Tuning a nanobody against an AP2-like integrase domain protein

A tryptophan on a strand, with a lysine and an aspartate nearby, offers its broad ring to an approaching binder. It belongs to our target, an AP2-like integrase N-terminal domain-containing protein from Pseudoflavonifractor sp. An85, and the binder is a nanobody (VHH). All structures and binding effects here are model predictions, and experiments might show otherwise.

Target sequence: MAVMDGEGSVTWITVEYDIGNREWEARCEGRAFRYPLDRCASESTAARKALRERYHSEGLRVKVDRLESHKHHGRDLWDFKARFHVR

Starting nanobody: QVQLVESGGGVVQAGGSLRLSCAASGSTSGIILYAWYRQAPGNVRRLVAAISGSSDKTNYEDSVRGRFTISRDNAENTVSLQMNSLKPEDTAIYYCNVLLYDEDIGDSIQSWGQGTQVTVSS

Predicted starting complex, target first:
Amino acid sequence: MAVMDGEGSVTWITVEYDIGNREWEARCEGRAFRYPLDRCASESTAARKALRERYHSEGLRVKVDRLESHKHHGRDLWDFKARFHVR
Amino acid sequence: QVQLVESGGGVVQAGGSLRLSCAASGSTSGIILYAWYRQAPGNVRRLVAAISGSSDKTNYEDSVRGRFTISRDNAENTVSLQMNSLKPEDTAIYYCNVLLYDEDIGDSIQSWGQGTQVTVSS
């Protein structure tokens, strides 16, 4: 999924807002993460957190260099393209 | 980018009813969520009820479930809170809130009204 070389990695995150639970659900490289609205104010924050947590579970730390977003029409659903590097 | 104006607050006896209203103006097409919060003196602002900007999904604080009803009118860009069986502990300043996707920023932001006082006397 990610193109990995430690310096020019790119991946995709999807983020959806779940009003029933007042949470963001972010999916990154086959895993889902949930962040309550009171601790995560926006979808881009959710995307960054999910990317960091996804790699932290493998013992890796990442720095997010850039996010580009696309909101799906008529849905509280976003695709993010993230450029990042492993530290 | 969204302005919010609350109305409908006032003084009512316990067991009574009030209907709060909140008119949203400006760039309203990106609203994800309308919500009502309340803040009693000396306490933090807490969620009372929320409704999706695009569906009928809702969420209520446990202490108001069955007594309060949130509703939305998309034609008028308004959200309302019908408050029945009011209790003294419902006394608070009630705030309208929206979670809005802002296309220029590419992210979501919150907007708040100035609040309307609700006082429930015994």

Residues are numbered sequentially along each chain, without an antibody scheme. At the start, the nanobody's CDR1 lies against target Tyr17, Ile19, Asp76 and that tryptophan, Trp78. CDR2 meets target Ile19, Gly20 and Arg22, while CDR3 reaches Trp24, Leu37, Ser42 to Ser44, Ser69, Lys71 and Trp78. Each candidate mutates the baseline, meaning the best nanobody so far, and is compared with it.

Candidate 1 is N59Q+D104E. In CDR2, Asn59 hydrogen-bonds to the backbone of target Gly20 and rests against Arg22, while Asp104 in CDR3 has no lasting contact. The pair is predicted to be beneficial and becomes the baseline. Gln59 hydrogen-bonds to Arg22, Glu104 stays free of the target, and binder Ile32 and Leu99 pick up target Tyr17. Glutamine's longer reach may suit the arginine, although neither mutation is tested alone.

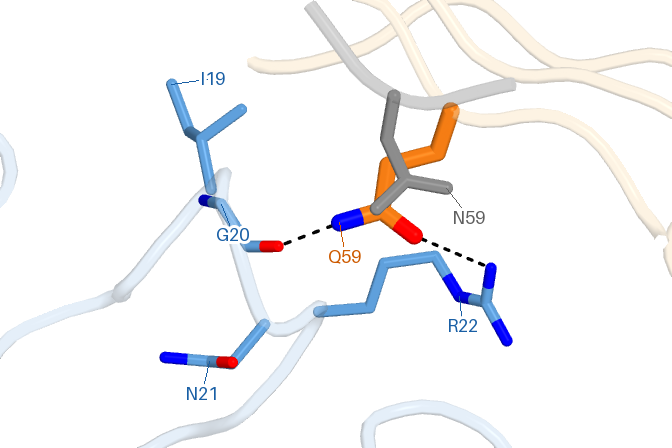
N59Q beside target Ile19, Gly20, Asn21 and Arg22, with the old side chain gray, the new one orange and the target's residues blue. These views use one predicted model apiece and draw its polar contacts as dashes; some don't hold up in repeat predictions, and the text doesn't count them.

Candidate 2 is L33F+G106H. In this baseline, Leu33 of CDR1 touches target Ile19, and the backbone of Gly106 in CDR3 hydrogen-bonds to target Ser69. The result is computed to be favorable, and both mutations are kept. Phe33 spans target Tyr17, Ile19 and Leu37, whereas His106 only grazes Glu43 and Ser69. Binder Leu99 loses Tyr17 and Leu37, and binder Asp107 loses its packing against Ser44. Wider coverage of the hydrophobic patch by the phenyl ring plausibly outweighs these losses.

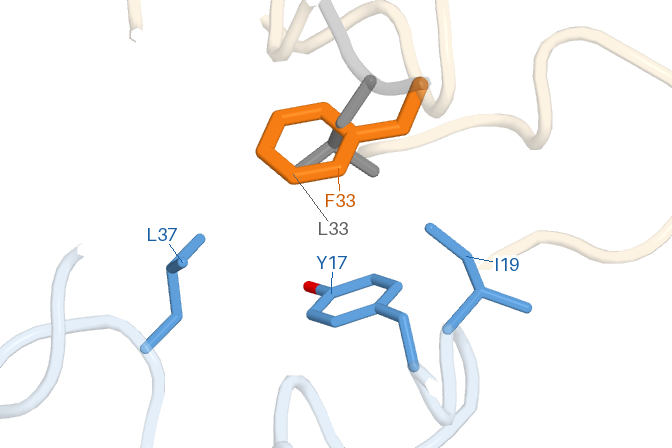
L33F with target Tyr17, Ile19 and Leu37.

Candidate 3 is A50L+Y101H. Ala50 in CDR2 scarcely reaches target Ile19, and Tyr101 in CDR3 lies against target Lys71 and Trp78. Predicted to be beneficial, this pair joins the baseline. Leu50 packs against Ile19, and His101 keeps the tyrosine's partners while adding hydrogen bonds to Glu43 and Trp78. Elsewhere in the binder, Leu99 regains target Tyr17 and Leu37, Gln110 meets Leu37, and Gln59 stops packing against Arg22. Better filling and the new polar bonds could both contribute.

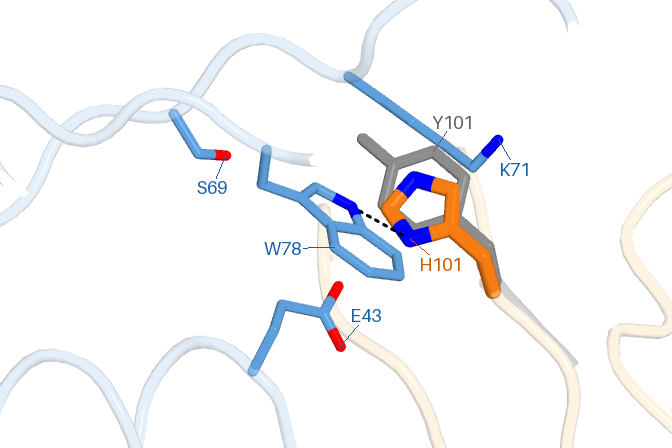
Y101H with target Glu43, Ser69, Lys71 and Trp78.

Candidate 4 is I32Q+D107V. Ile32 in CDR1 contacts target Tyr17, Asp76 and Trp78. Asp107 in CDR3 hydrogen-bonds to target Ser42 and to the side chain and backbone of Ser44, despite sitting near the like-charged Glu43. The combination is predicted to be strongly deleterious and is dropped. No reliable binding pose emerges, so new contacts cannot be read. Making a hydrophobic contact polar and removing a hydrogen-bond acceptor could each be costly.

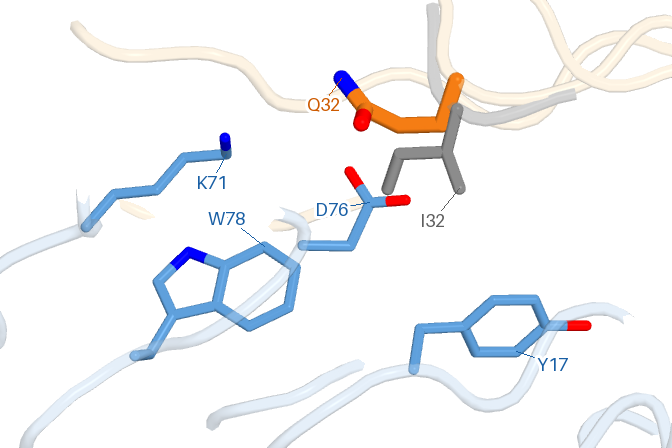
I32Q, laid onto the baseline's pose, with target Tyr17, Lys71, Asp76 and Trp78.

Candidate 5 is Q59N+H101Y, which restores two starting residues. Gln59 hydrogen-bonds to target Arg22 and the Gly20 backbone, and His101 to target Glu43 and Trp78. The reversal is computed to be highly unfavorable, so the baseline stands. Asn59 keeps both bonds, but Tyr101 only packs against Lys71 and Trp78. Binder Ile32 and Leu99 lose target Tyr17, and Leu99 also loses Leu37. This pattern points toward position 101 without isolating it.

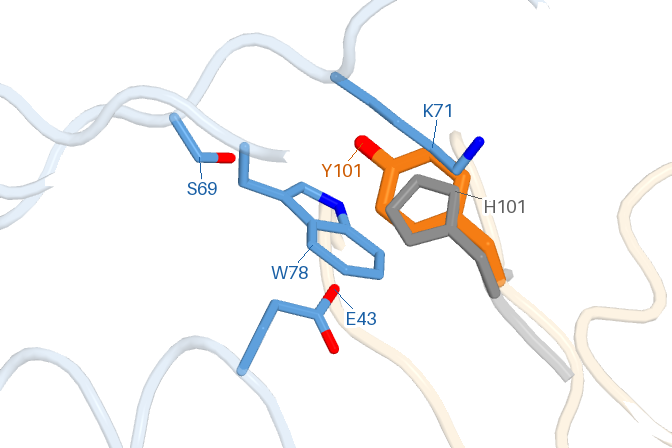
H101Y with target Glu43, Ser69, Lys71 and Trp78.

Candidate 6 is D107T, changing only the aspartate bonded to target Ser42 and Ser44. It is predicted to be strongly deleterious and is discarded. The model cannot place the nanobody with confidence. A carboxylate can accept several hydrogen bonds from hydroxyls and backbone amides, and this probably matters more than relieving repulsion from target Glu43.

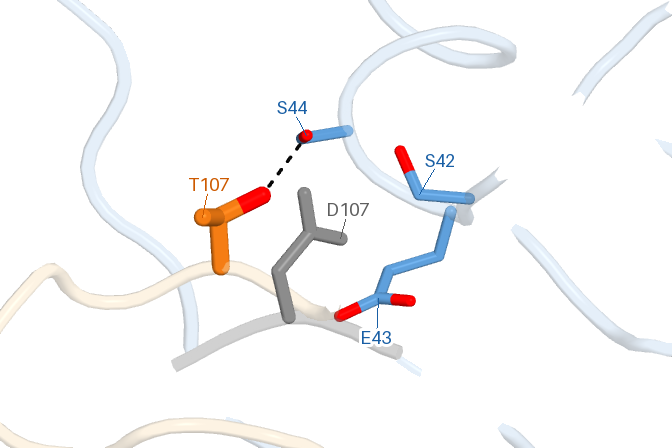
D107T with target Ser42, Glu43 and Ser44.

Candidate 7 is F33Y, adding a hydroxyl to the ring that covers target Tyr17, Ile19 and Leu37. The mutation is computed to be unfavorable, and Phe33 stays. Tyr33 touches the same residues, so the contacts do not explain the difference. One possibility is the cost of stripping water from a hydroxyl in nonpolar surroundings.

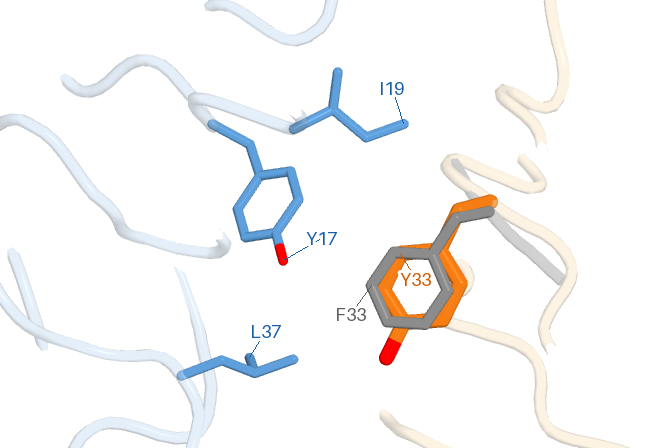
F33Y with target Tyr17, Ile19 and Leu37.

Candidate 8 is D107Y+S108N. Asp107 holds target Ser42 and Ser44, while its neighbor Ser108 hydrogen-bonds to target Glu43 through both backbone and side chain. The pair is computed to be very unfavorable and is set aside. There is no trustworthy pose to inspect, but larger side chains may disrupt this compact polar network.

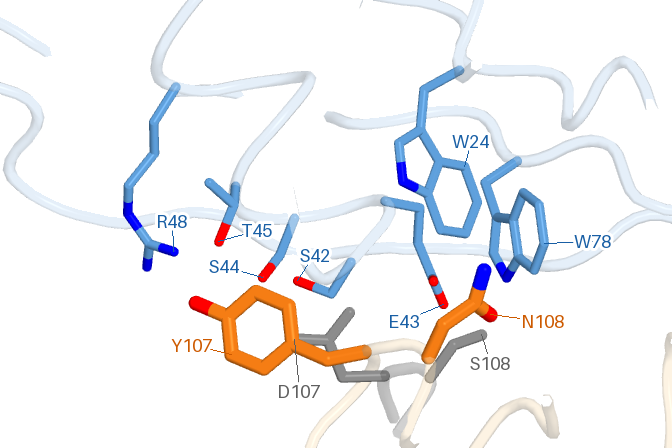
D107Y+S108N, laid onto the baseline's pose, with target Trp24, Ser42, Glu43, Ser44, Thr45, Arg48 and Trp78.

Candidate 9 is L100Y, at a CDR3 position with no persistent target contact. It is predicted to be beneficial and is carried forward. Tyr100 makes no lasting contact either, leaving the gain unexplained by the interface. It might steady the loop that presents binder Leu99 and His101.

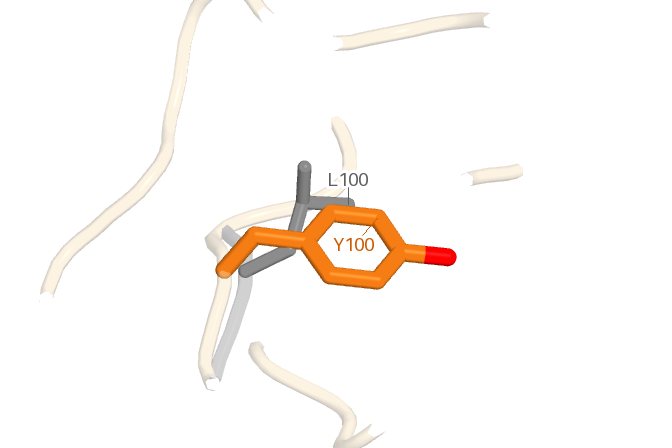
L100Y, with no target residue close enough to draw.

Candidate 10 is Y34W, at a CDR1 residue that also lacks a regular partner on the target. The change is predicted to be neutral, and the baseline keeps Tyr34. Trp34 finds no partner, which suggests that the larger ring adds little here.

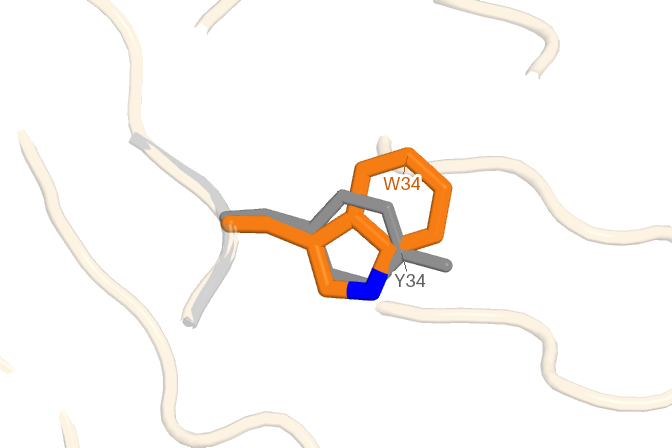
Y34W, with no target residue near enough to show.

Candidate 11 is L50H+D107H. Leu50 now rests against target Ile19 and Arg22, and Asp107 bonds to target Ser42 and Ser44. Together the mutations are predicted to be severely deleterious, and neither is kept. The pose becomes uncertain. Given candidate 6, losing the aspartate could suffice, so little can be concluded about His50.

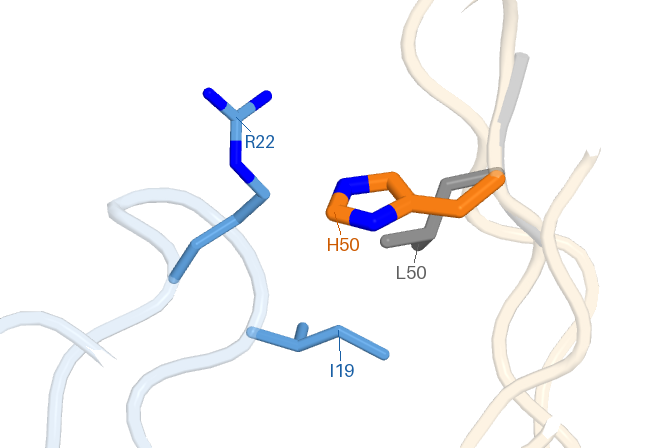
L50H, laid onto the baseline's pose, with target Ile19 and Arg22.

Candidate 12 is F33M+Q110V. Phe33 covers target Tyr17, Ile19 and Leu37, while Gln110 in CDR3 just brushes Leu37. The net effect is predicted to be neutral, leaving the baseline unchanged. Met33 touches Tyr17, Ile19 and Arg22, and Val110 packs against Leu37 and Ala41. Binder Tyr37 gains a hydrogen bond to target Arg22 as Gln59 loses its own, and His101 loses its bond to Trp78. Valine may make up for the Leu37 contact that methionine gives up.

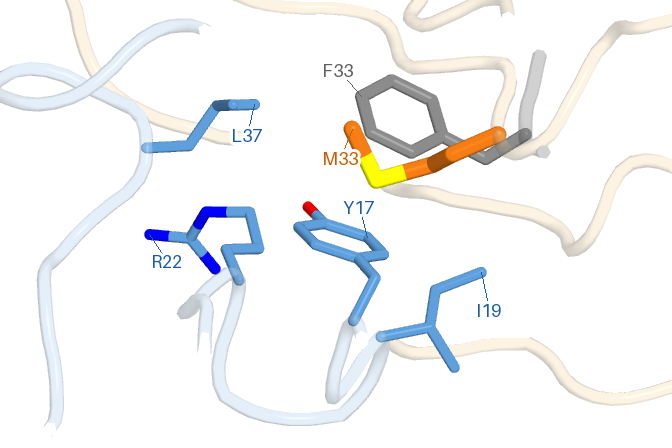
F33M with target Tyr17, Ile19, Arg22 and Leu37.

Candidate 13 is H101Y+Q110Y. His101 bonds to target Glu43 and Trp78 and leans on Lys71, while Gln110 lightly touches target Leu37. Computed to be highly unfavorable, the pair is dropped. No dependable pose is found. As in candidate 5, losing the histidine's hydrogen bonds is a plausible cause, though added bulk at 110 may contribute.

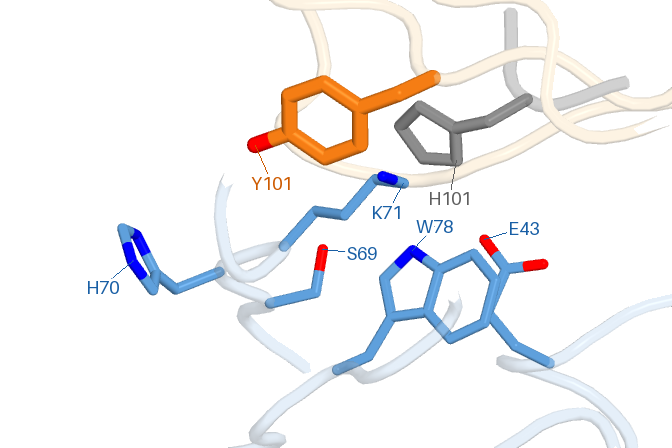
H101Y with target Glu43, Ser69, His70, Lys71 and Trp78.

Candidate 14 is S52Y+L99W. Ser52 in CDR2 skims target Ile19, and Leu99 in CDR3 sits among target Tyr17, Trp24 and Leu37. The mutations are predicted to be strongly deleterious and are not adopted. The model settles on no clear pose. Tryptophan may be too large for the leucine's space, but the tyrosine could also crowd the interface.

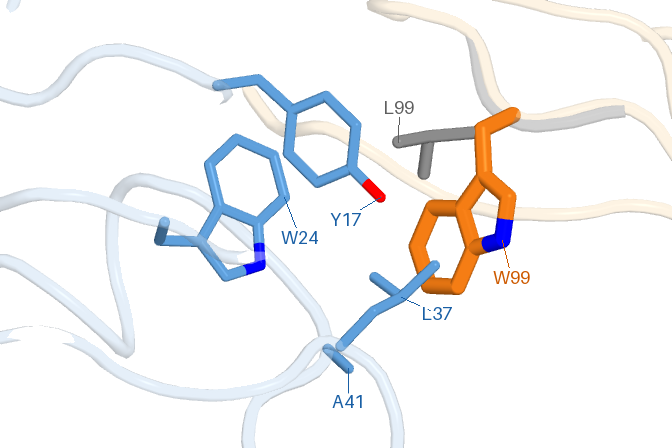
L99W, laid onto the baseline's pose, with target Tyr17, Trp24, Leu37 and Ala41.

Candidate 15 is S52P+D107P, replacing the serine at the edge of target Ile19 and the aspartate bonded to target Ser42 and Ser44. It is computed to be very unfavorable, and the baseline holds. The binding geometry is again unresolved. Besides removing the carboxylate, these mutations restrict the backbone and could distort either loop.

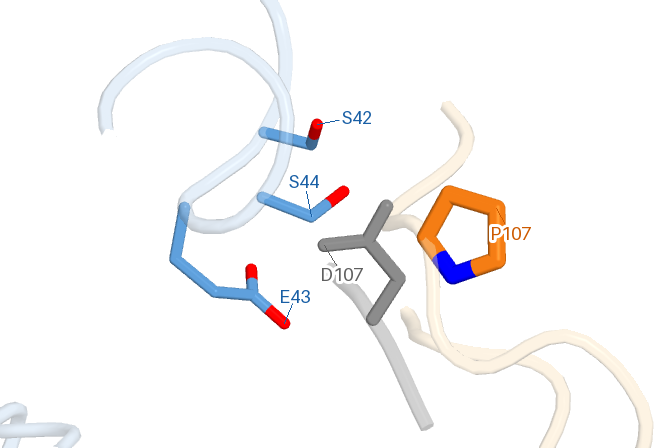
D107P with target Ser42, Glu43 and Ser44.

Candidate 16 is F33L, returning the residue that covers target Tyr17, Ile19 and Leu37 to its starting identity. This is predicted to be strongly deleterious, so Phe33 remains. Leu33 reaches Tyr17 and Ile19 but misses Leu37, and binder Gln59 loses its bond to target Arg22. This single mutation isolates the value of phenylalanine, which probably lies in spanning the whole patch.

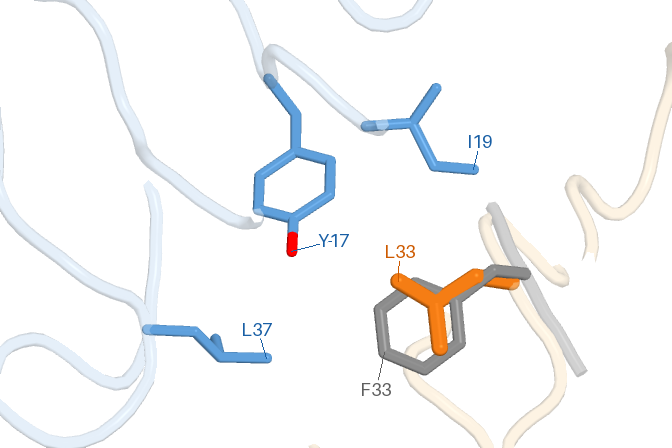
F33L with target Tyr17, Ile19 and Leu37.

The best design overall is candidate 9, which carries L33F+A50L+N59Q+L100Y+Y101H+D104E+G106H. It is computed to be far more favorable than the start, and its interface is modelled with confidence.

Final nanobody: QVQLVESGGGVVQAGGSLRLSCAASGSTSGIIFYAWYRQAPGNVRRLVALISGSSDKTQYEDSVRGRFTISRDNAENTVSLQMNSLKPEDTAIYYCNVLYHDEEIHDSIQSWGQGTQVTVSS

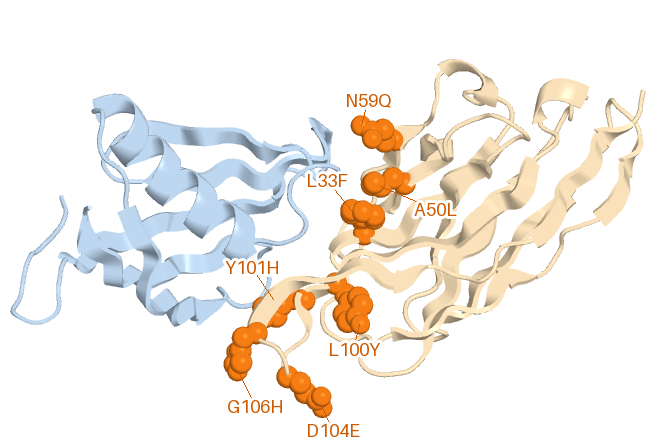
The final complex, with the target pale blue, the binder pale orange and the side chains that differ from the start as orange spheres.

For this target, the predictions favor nonpolar coverage of Tyr17, Ile19, Trp24 and Leu37, supplied by binder Ile32, Phe33, Leu50 and Leu99. At position 33, phenylalanine is preferred to tyrosine and greatly preferred to leucine, while methionine keeps pace when accompanied by Val110. Around this patch, the favored binder residues are polar: Asp107 for target Ser42 and Ser44, Ser108 for Glu43, His101 for Glu43 and Trp78, and an amide at 59 for Gly20 and Arg22. Binder Tyr100 is also favored, despite lacking a steady contact.

The predictions argue most consistently against replacing Asp107, even though a like charge lies nearby. On the less direct evidence of paired mutations, they also discourage tyrosine at 101 and bulky aromatics at 52 and 99 together.